# Nanobody substitutions against a TetR family regulator

This helical site posed a mixed chemical problem: tryptophans and aliphatic side chains that invited hydrophobic packing lay alongside charged and hydroxyl groups that would need polar partners if buried. The target was a TetR family bacterial regulatory protein from Actinomycetes, and the binder a nanobody. All structures and effects on binding were computed, not measured.

Target sequence: MVVQEATLLEVATRTLLAQPSASLGEIAEAAGISRTTLHARFPTREALLAAMAHDAMDVIETVYAGSGLDSDAPVESVLGRVVDGILPLGPRVEFLLRERSLDTQTSVTERYDRLDAPLIGYLERAQSRGELGREIPAWWIAWALLGTVHTAWEAVADGRLAVRDAPRLILAILLNGIRP

Starting nanobody: QVQLVESGGGSVQAGGSLRLSCVASGDTSSIYGMGWFRQAPGKEREGVAALRTGSGTTYYADSVKGRFTVSLDNAKNTVYLQMNSLKPEDTALYYCAALTLRFFLQLYATAYAYWGQGTQVTVSA

This is the structural model for those sequences.
Amino acid sequence: MVVQEATLLEVATRTLLAQPSASLGEIAEAAGISRTTLHARFPTREALLAAMAHDAMDVIETVYAGSGLDSDAPVESVLGRVVDGILPLGPRVEFLLRERSLDTQTSVTERYDRLDAPLIGYLERAQSRGELGREIPAWWIAWALLGTVHTAWEAVADGRLAVRDAPRLILAILLNGIRP
Amino acid sequence: QVQLVESGGGSVQAGGSLRLSCVASGDTSSIYGMGWFRQAPGKEREGVAALRTGSGTTYYADSVKGRFTVSLDNAKNTVYLQMNSLKPEDTALYYCAALTLRFFLQLYATAYAYWGQGTQVTVSA
Repeated sequence: MVVQEATLLEVATRTLLAQPSASLGEIAEAAGISRTTLHARFPTREALLAAMAHDAMDVIETVYAGSGLDSDAPVESVLGRVVDGILPLGPRVEFLLRERSLDTQTSVTERYDRLDAPLIGYLERAQSRGELGREIPAWWIAWALLGTVHTAWEAVADGRLAVRDAPRLILAILLNGIRP
Repeated sequence: QVQLVESGGGSVQAGGSLRLSCVASGDTSSIYGMGWFRQAPGKEREGVAALRTGSGTTYYADSVKGRFTVSLDNAKNTVYLQMNSLKPEDTALYYCAALTLRFFLQLYATAYAYWGQGTQVTVSA
């Protein structure tokens, strides 16, 4: 049975989130494939972790591409689409935050350091046109937004916040803190 | 809790080279990146170059790409800035700075938690 790489990497992400010490064999079992099949695709744990990181960044970039970050559309609508798209990616975001071995992989760190450039650029333009205040650096606004989205994902996953309420609450707390 | 000490500044003619050093000491376990910034008289501080201590990933301002190289000696907790083909517009007070943000290697000065005192670089025509 051929398992698409995106599905395999999603399963690997959830498996490692639930059990950080999981072996390649345990990941293969969770994905419904043999250890030999997994090893043929990813000869080392390091190779699998790098592929998982790039998959996570691919999906985040797809959200950014669909959010209107290259436009001058209103902040609430553009950030609303970012929130809606990033919020369900909590497991991928958590993987990126937790997996320390990625720190030594140049291709991963180079990409991740630039991942949020479209969001920061949009926020800078919103500041330039007066829609947002200029006292808070745009990179910090982006950081605060994404951090709040991740916190909300944890609250939703824990059953403490309804998923349908999260985008409104995230934007309310952020935009009331960054408006002039 | 982290101390940064720059050295290697000085005067040089256009086309010359200098190598700056920055030694980090104290609680360096929280440092994920090191950066060089500069400030010319009457201008705002600007980012020059940075590197990630784990992967060695580097980032350069467009104005210095191809001329400056940032590098790290992990054993000595020392970051270097090799400055070649210097121009008068490179004249500035150069600062070393430390980044404690794990996934944010950028040239935004406001992201850097610790700063050195600076070392002067003067490039004459």

Numbering ran sequentially along each chain, without an antibody scheme. Every candidate carried substitutions in the nanobody and was compared with the incumbent, the best design up to that point.

## Leu101Val, Arg102Pro and Tyr108Arg

Carrying Leu101Val, Arg102Pro and Tyr108Arg, the nanobody was predicted to bind far more weakly than the starting design. In CDR3, Leu101 and Tyr108 had rested against target Trp139, while Arg102 had formed a salt bridge with target Asp103. The candidate had no reliable pose, and the three effects could not be separated.

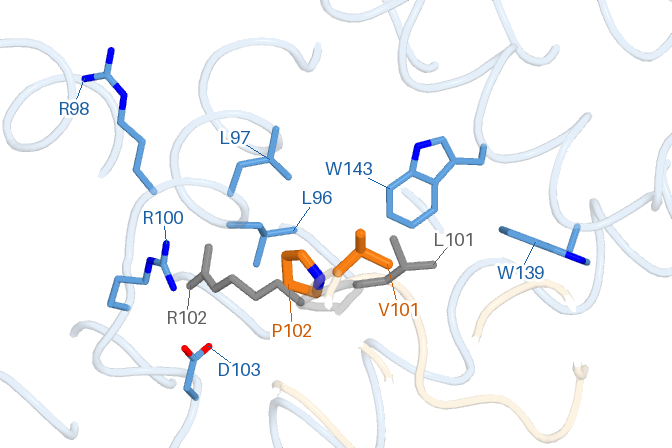
Arg102Pro and Leu101Val laid onto the earlier pose near target Asp103, Trp139 and Trp143, with old side chains gray, new ones orange and target residues blue. Here and below, any dashes link polar atoms that lie close in one sampled model; the text counts only contacts that most of the models share.

## Thr110Ile

The Thr110Ile complex was predicted to be much less tight than the incumbent's. Thr110, in CDR3, had touched target Pro137 and hydrogen-bonded to Trp139. No dependable pose emerged, perhaps because isoleucine was bulkier and lacked the hydroxyl.

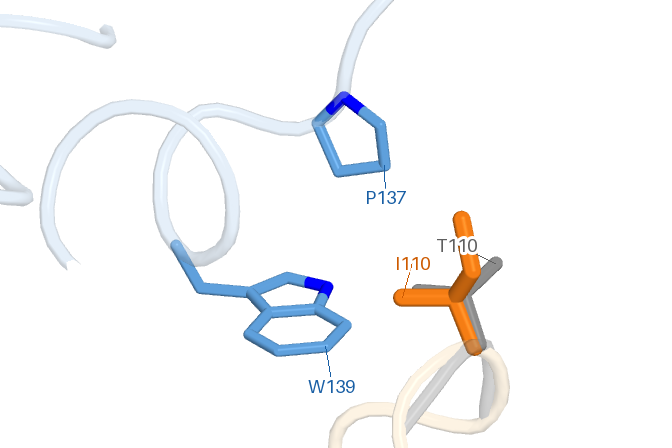
Thr110Ile laid onto the earlier pose beside target Pro137 and Trp139.

## Leu101Phe

In the Leu101Phe candidate, predicted recognition of the target improved, making it the incumbent. Leucine had packed against target Trp139 and Trp143; phenylalanine met Trp139 and Trp140, its flat ring plausibly suiting this aromatic patch. Nanobody Arg102 and Phe103 gained packing on target Asp103 and Trp143 respectively, while nanobody Leu105 lost its packing on Asp113.

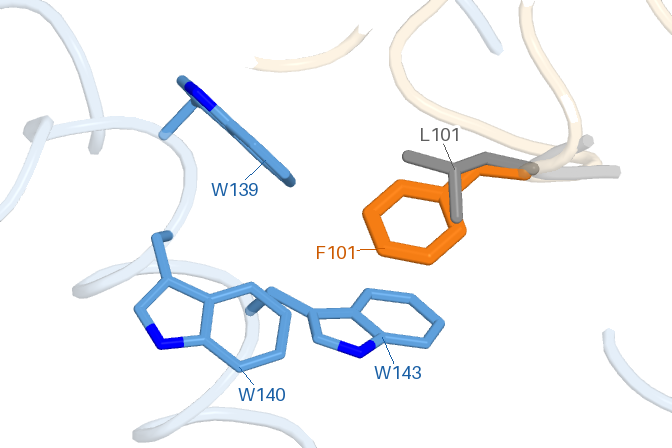
Leu101Phe with target Trp139, Trp140 and Trp143.

## Leu105Lys and Tyr108Val

The Leu105Lys and Tyr108Val candidate showed greatly reduced predicted binding. Leu105 had made a backbone hydrogen bond to target Asp113, and Tyr108 had covered target Ile120 and Trp139. Valine may have been too small to replace that ring, but without a trustworthy pose, lysine's share remained unknown.

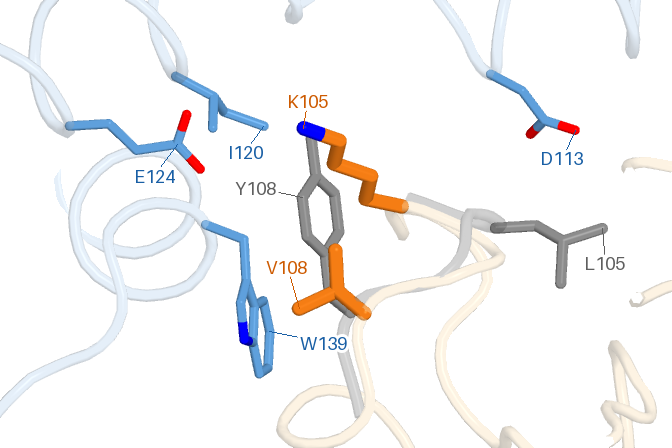
Tyr108Val and Leu105Lys near target Asp113, Ile120 and Trp139.

## Arg102Met

Relative to the incumbent, Arg102Met made the predicted interaction far weaker. Although close to the target's like-charged Arg100, the arginine had paired with target Asp103 and hydrogen-bonded to Tyr112 and the backbone of Leu96, Leu97 and Glu99. Methionine offered neither charge nor side-chain donors, which probably explained why no convincing pose was found.

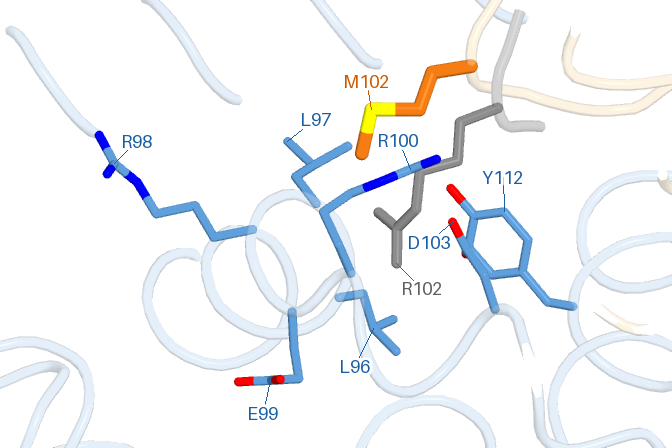
Arg102Met among target Leu96, Leu97, Glu99, Arg100, Asp103 and Tyr112.

## Phe103Ile, Phe104Tyr and Thr110Tyr

Together, Phe103Ile, Phe104Tyr and Thr110Tyr were predicted to be highly detrimental to binding. In CDR3, Phe103 had lain against target Leu97, Tyr112 and Trp143, and Phe104 against Asp116, Ile120 and Trp143. Both were altered along with Thr110, the hydrogen-bond partner of target Trp139, so the uncertain pose implicated no single change.

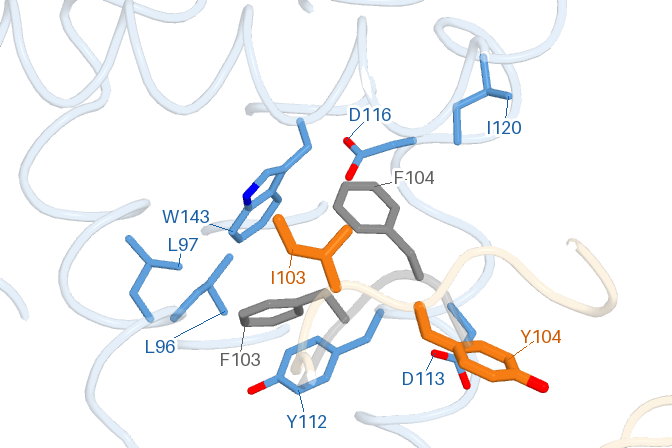
Phe104Tyr and Phe103Ile laid onto the earlier pose near target Leu97, Tyr112, Ile120 and Trp143.

## Ser55Asp and Phe103Trp

With Ser55Asp and Phe103Trp, the nanobody was probably a much weaker binder than the incumbent, according to the prediction. Ser55, in CDR2, had hydrogen-bonded to target Thr106 and Thr109. A charge there, or a larger ring against target Leu97 and Tyr112, might have fitted badly; the pose was too doubtful to tell.

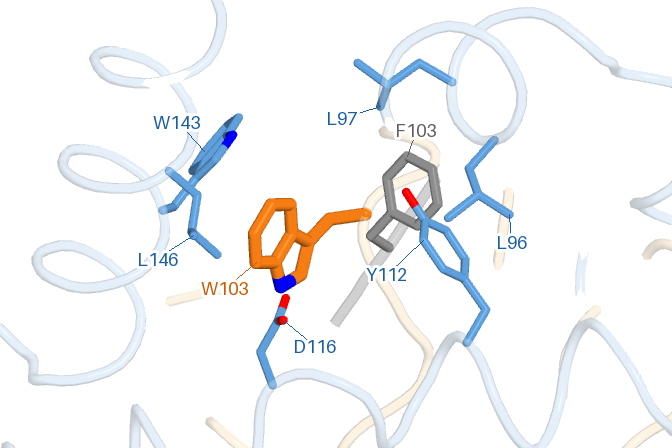
Phe103Trp near target Leu97, Tyr112 and Trp143.

## Phe103Leu, Tyr108Lys and Thr110Ile

The complex with Phe103Leu, Tyr108Lys and Thr110Ile was computed to hold far less tightly and had no settled geometry. Two rings that had packed against the target were gone, as was the hydroxyl beside target Trp139. Thr110Ile had already been very damaging alone, so this revealed little about the others.

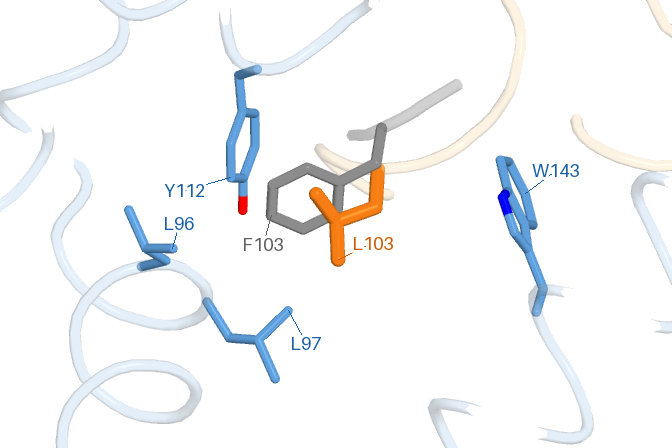
Phe103Leu near target Leu96, Leu97, Tyr112 and Trp143.

## Tyr32Leu, Phe104Asp and Tyr108Arg

With Tyr32Leu, Phe104Asp and Tyr108Arg, modelled recognition was much poorer. Tyr32, in CDR1, had hydrogen-bonded to target Arg100. The other substitutions put charges where rings had covered target Ile120, including an aspartate that might have repelled target Asp116. No credible pose tested these ideas.

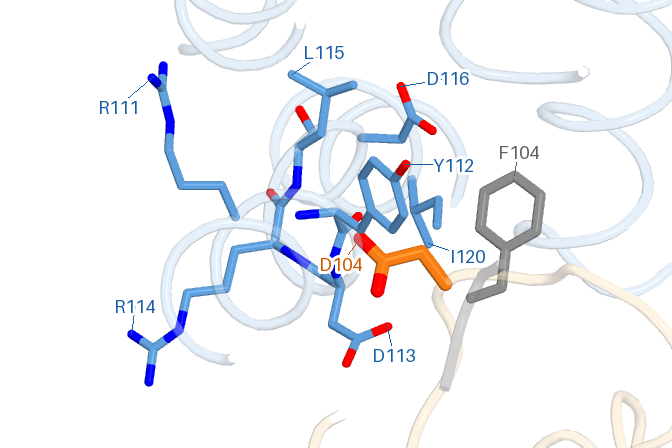
Phe104Asp laid onto the earlier pose near target Asp113, Asp116 and Ile120.

## Tyr59Lys, Phe101Trp and Arg102Tyr

The Tyr59Lys, Phe101Trp and Arg102Tyr candidate showed sharply reduced predicted binding and could not be placed reliably. Tyr59, in CDR2, had hydrogen-bonded to target Asp113, and Phe101 had met the target's tryptophans. Losing Arg102's salt bridge and hydrogen bonds might alone have sufficed, judging from Arg102Met.

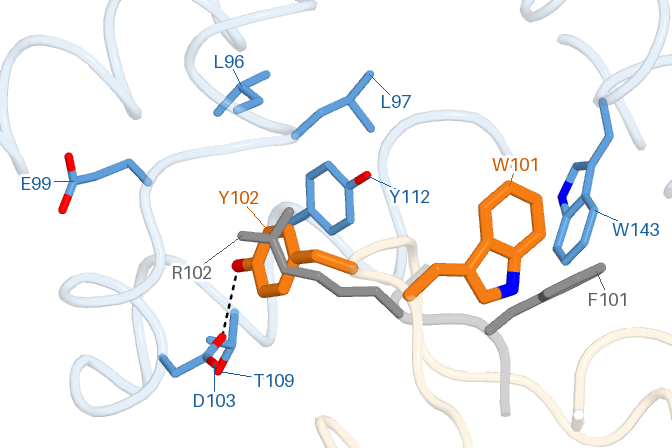
Arg102Tyr and Phe101Trp near target Leu97, Asp103, Tyr112 and Trp143.

## Tyr32Phe and Arg102Tyr

Tyr32Phe with Arg102Tyr made the computed interaction far weaker than the incumbent's, leaving the pose unresolved. Phenylalanine lacked a hydroxyl for target Arg100, and tyrosine lacked a positive charge for target Asp103. Either loss could have contributed.

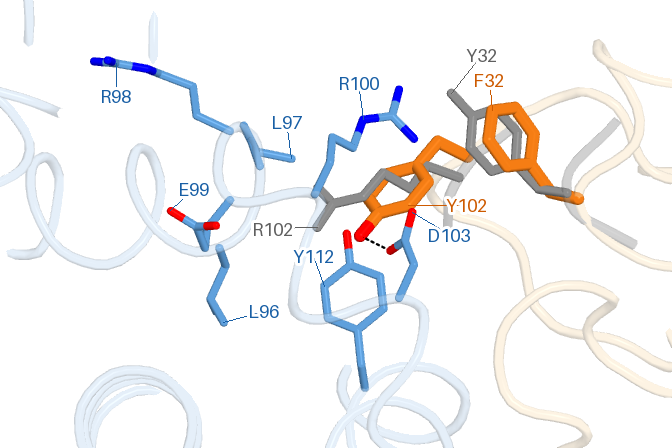
Arg102Tyr and Tyr32Phe near target Glu99, Arg100 and Asp103.

## Gly54Ala and Thr57Val

Gly54Ala with Thr57Val was predicted to benefit binding, and both were carried forward. In CDR2, glycine had only grazed target Asp103 and Thr104, whereas alanine packed against Asp103. Valine gave up threonine's hydrogen bond to target Thr109, kept the Glu110 contact and added Thr106. Closer packing apparently outweighed the lost bond, though neither substitution was tested alone.

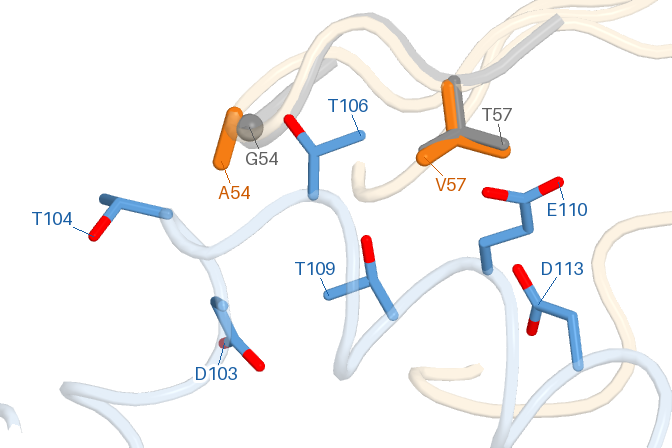
Thr57Val and Gly54Ala near target Asp103, Thr106, Thr109 and Glu110.

## Phe103Leu

Carrying Phe103Leu alone, the nanobody was expected to bind more weakly than the incumbent. Leucine kept phenylalanine's contacts with target Leu97 and Tyr112 and added Trp143, while nanobody Tyr59 lost its packing on target Arg114. These contacts did not clearly explain the decline; a ring of phenylalanine's size may simply have fitted better.

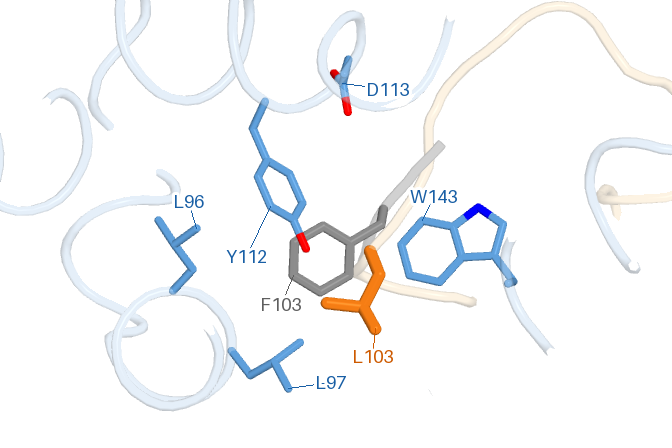
Phe103Leu among target Leu97, Tyr112 and Trp143.

## Leu105Gly, Gln106Val and Leu107Phe

The complex with Leu105Gly, Gln106Val and Leu107Phe was predicted to be tighter, and this candidate became the incumbent. Leu105 and Gln106 had made hydrogen bonds to target Asp113, each involving backbone. Now Gly105 had no persistent contact, Val106 packed against Asp113, and Phe107 lay on Asp113 and Arg114, where leucine had made no lasting contact.

Elsewhere, nanobody Ser55 traded its hydrogen bond to target Thr106 for packing, and nanobody Thr110 lost target Pro137. Covering the charged helix face plausibly helped, since rings can stack on arginine, but the credit belonged to the three substitutions jointly.

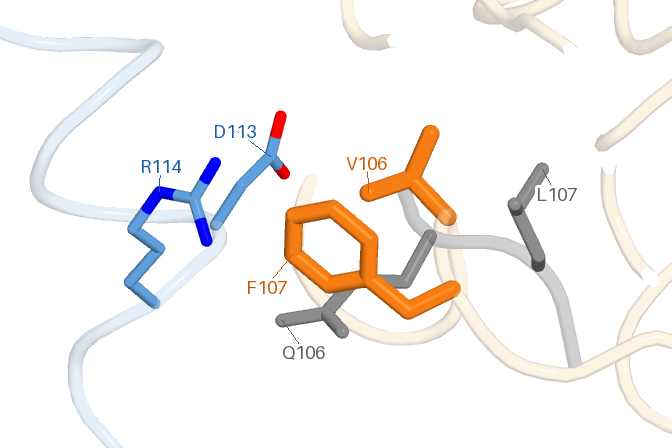
Gln106Val and Leu107Phe beside target Asp113 and Arg114.

## Tyr59Glu, Phe107Leu and Ala111Glu

With Tyr59Glu, Phe107Leu and Ala111Glu, predicted recognition was far poorer, and no firm pose emerged. Both rings covering target Asp113 and Arg114 were removed. The glutamates may also have been unwelcome, one near Asp113 and the other where CDR3's Ala111 had touched target Trp139.

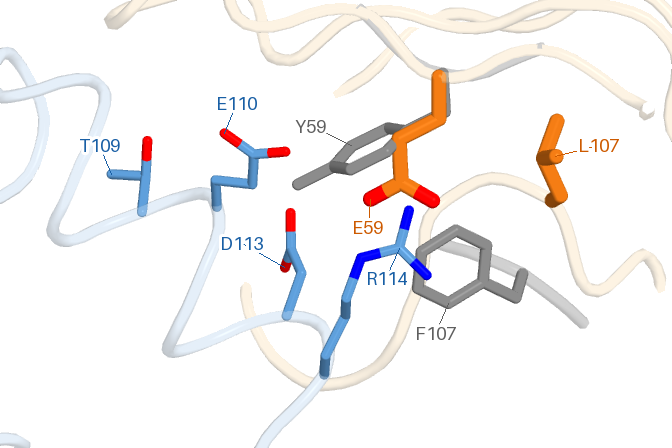
Tyr59Glu and Phe107Leu laid onto the earlier pose near target Asp113 and Arg114.

## Tyr59Ser and Tyr108Ala

The Tyr59Ser and Tyr108Ala candidate showed much reduced modelled binding, with an unreliable pose. Tyr59 had contacted target Asp113 and Arg114, and Tyr108 target Ile120 and Trp139. The short replacements probably left gaps at one or both patches.

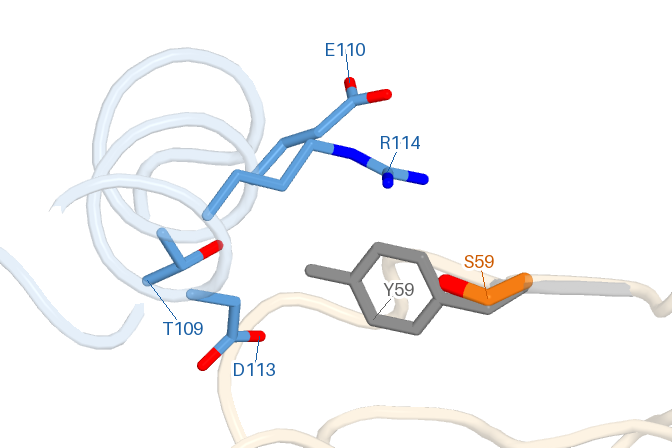
Tyr59Ser laid onto the earlier pose near target Asp113 and Arg114.

## Phe103Pro

Relative to the incumbent, Phe103Pro greatly weakened the predicted interaction. The phenylalanine had packed against target Tyr112. Proline removed that ring and constrained the backbone next to nanobody Arg102, either of which could have explained the lack of a well-defined pose.

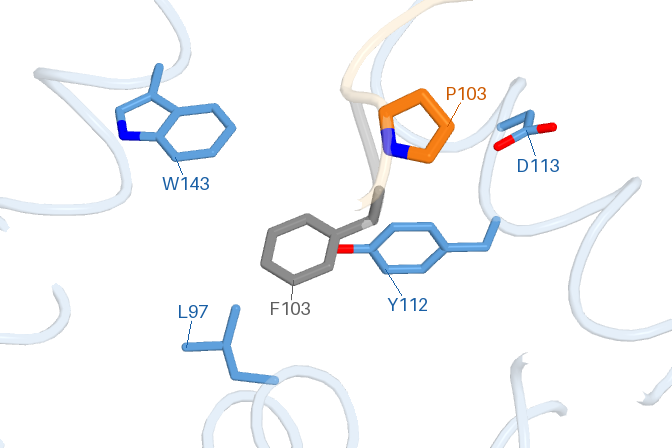
Phe103Pro near target Leu97, Tyr112 and Trp143.

## The resulting design and the site's preferences

The best design combined Gly54Ala, Thr57Val, Leu101Phe, Leu105Gly, Gln106Val and Leu107Phe. It was predicted to bind far better than the start, with a confidently modelled interface.

Final nanobody: QVQLVESGGGSVQAGGSLRLSCVASGDTSSIYGMGWFRQAPGKEREGVAALRTASGVTYYADSVKGRFTVSLDNAKNTVYLQMNSLKPEDTALYYCAALTFRFFGVFYATAYAYWGQGTQVTVSA

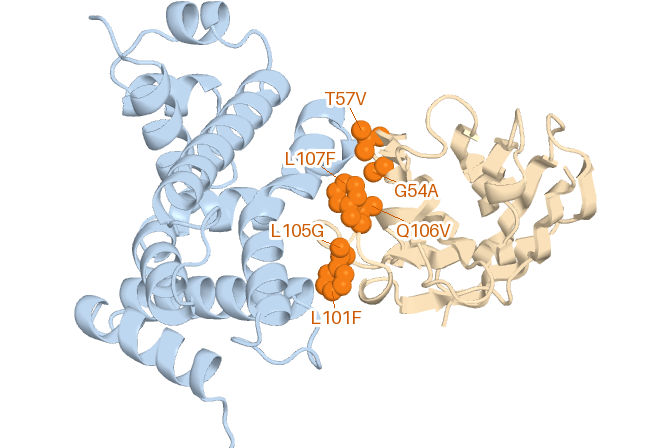
The whole final complex, with the target pale blue, the nanobody pale orange and side chains differing from the start as orange spheres.

Single substitutions gave the clearest guidance. The predictions favored phenylalanine at nanobody position 101 against target Trp139 and Trp143, arginine at 102 for target Asp103 and nearby backbone, phenylalanine at 103 against target Tyr112, and a small hydrogen-bonding threonine at 110 beside target Trp139.

With less direct support, they favored nanobody Phe104 and Tyr108 over the target's tryptophan and Ile120 patch, and nanobody Tyr59, Val106 and Phe107 over target Asp113 and Arg114. Compact Ala54, Ser55 and Val57 in CDR2 fitted the target's stretch from Asp103 to Glu110. Nanobody Arg52 kept its salt bridge to target Asp113, and Tyr32 its hydrogen bond to target Arg100.

The predictions argued against removing Arg102's charge, enlarging Thr110 or replacing Phe103. Shrinking the other contacting rings or exchanging them for charged residues also looked unfavorable, although those changes were only tried in combination.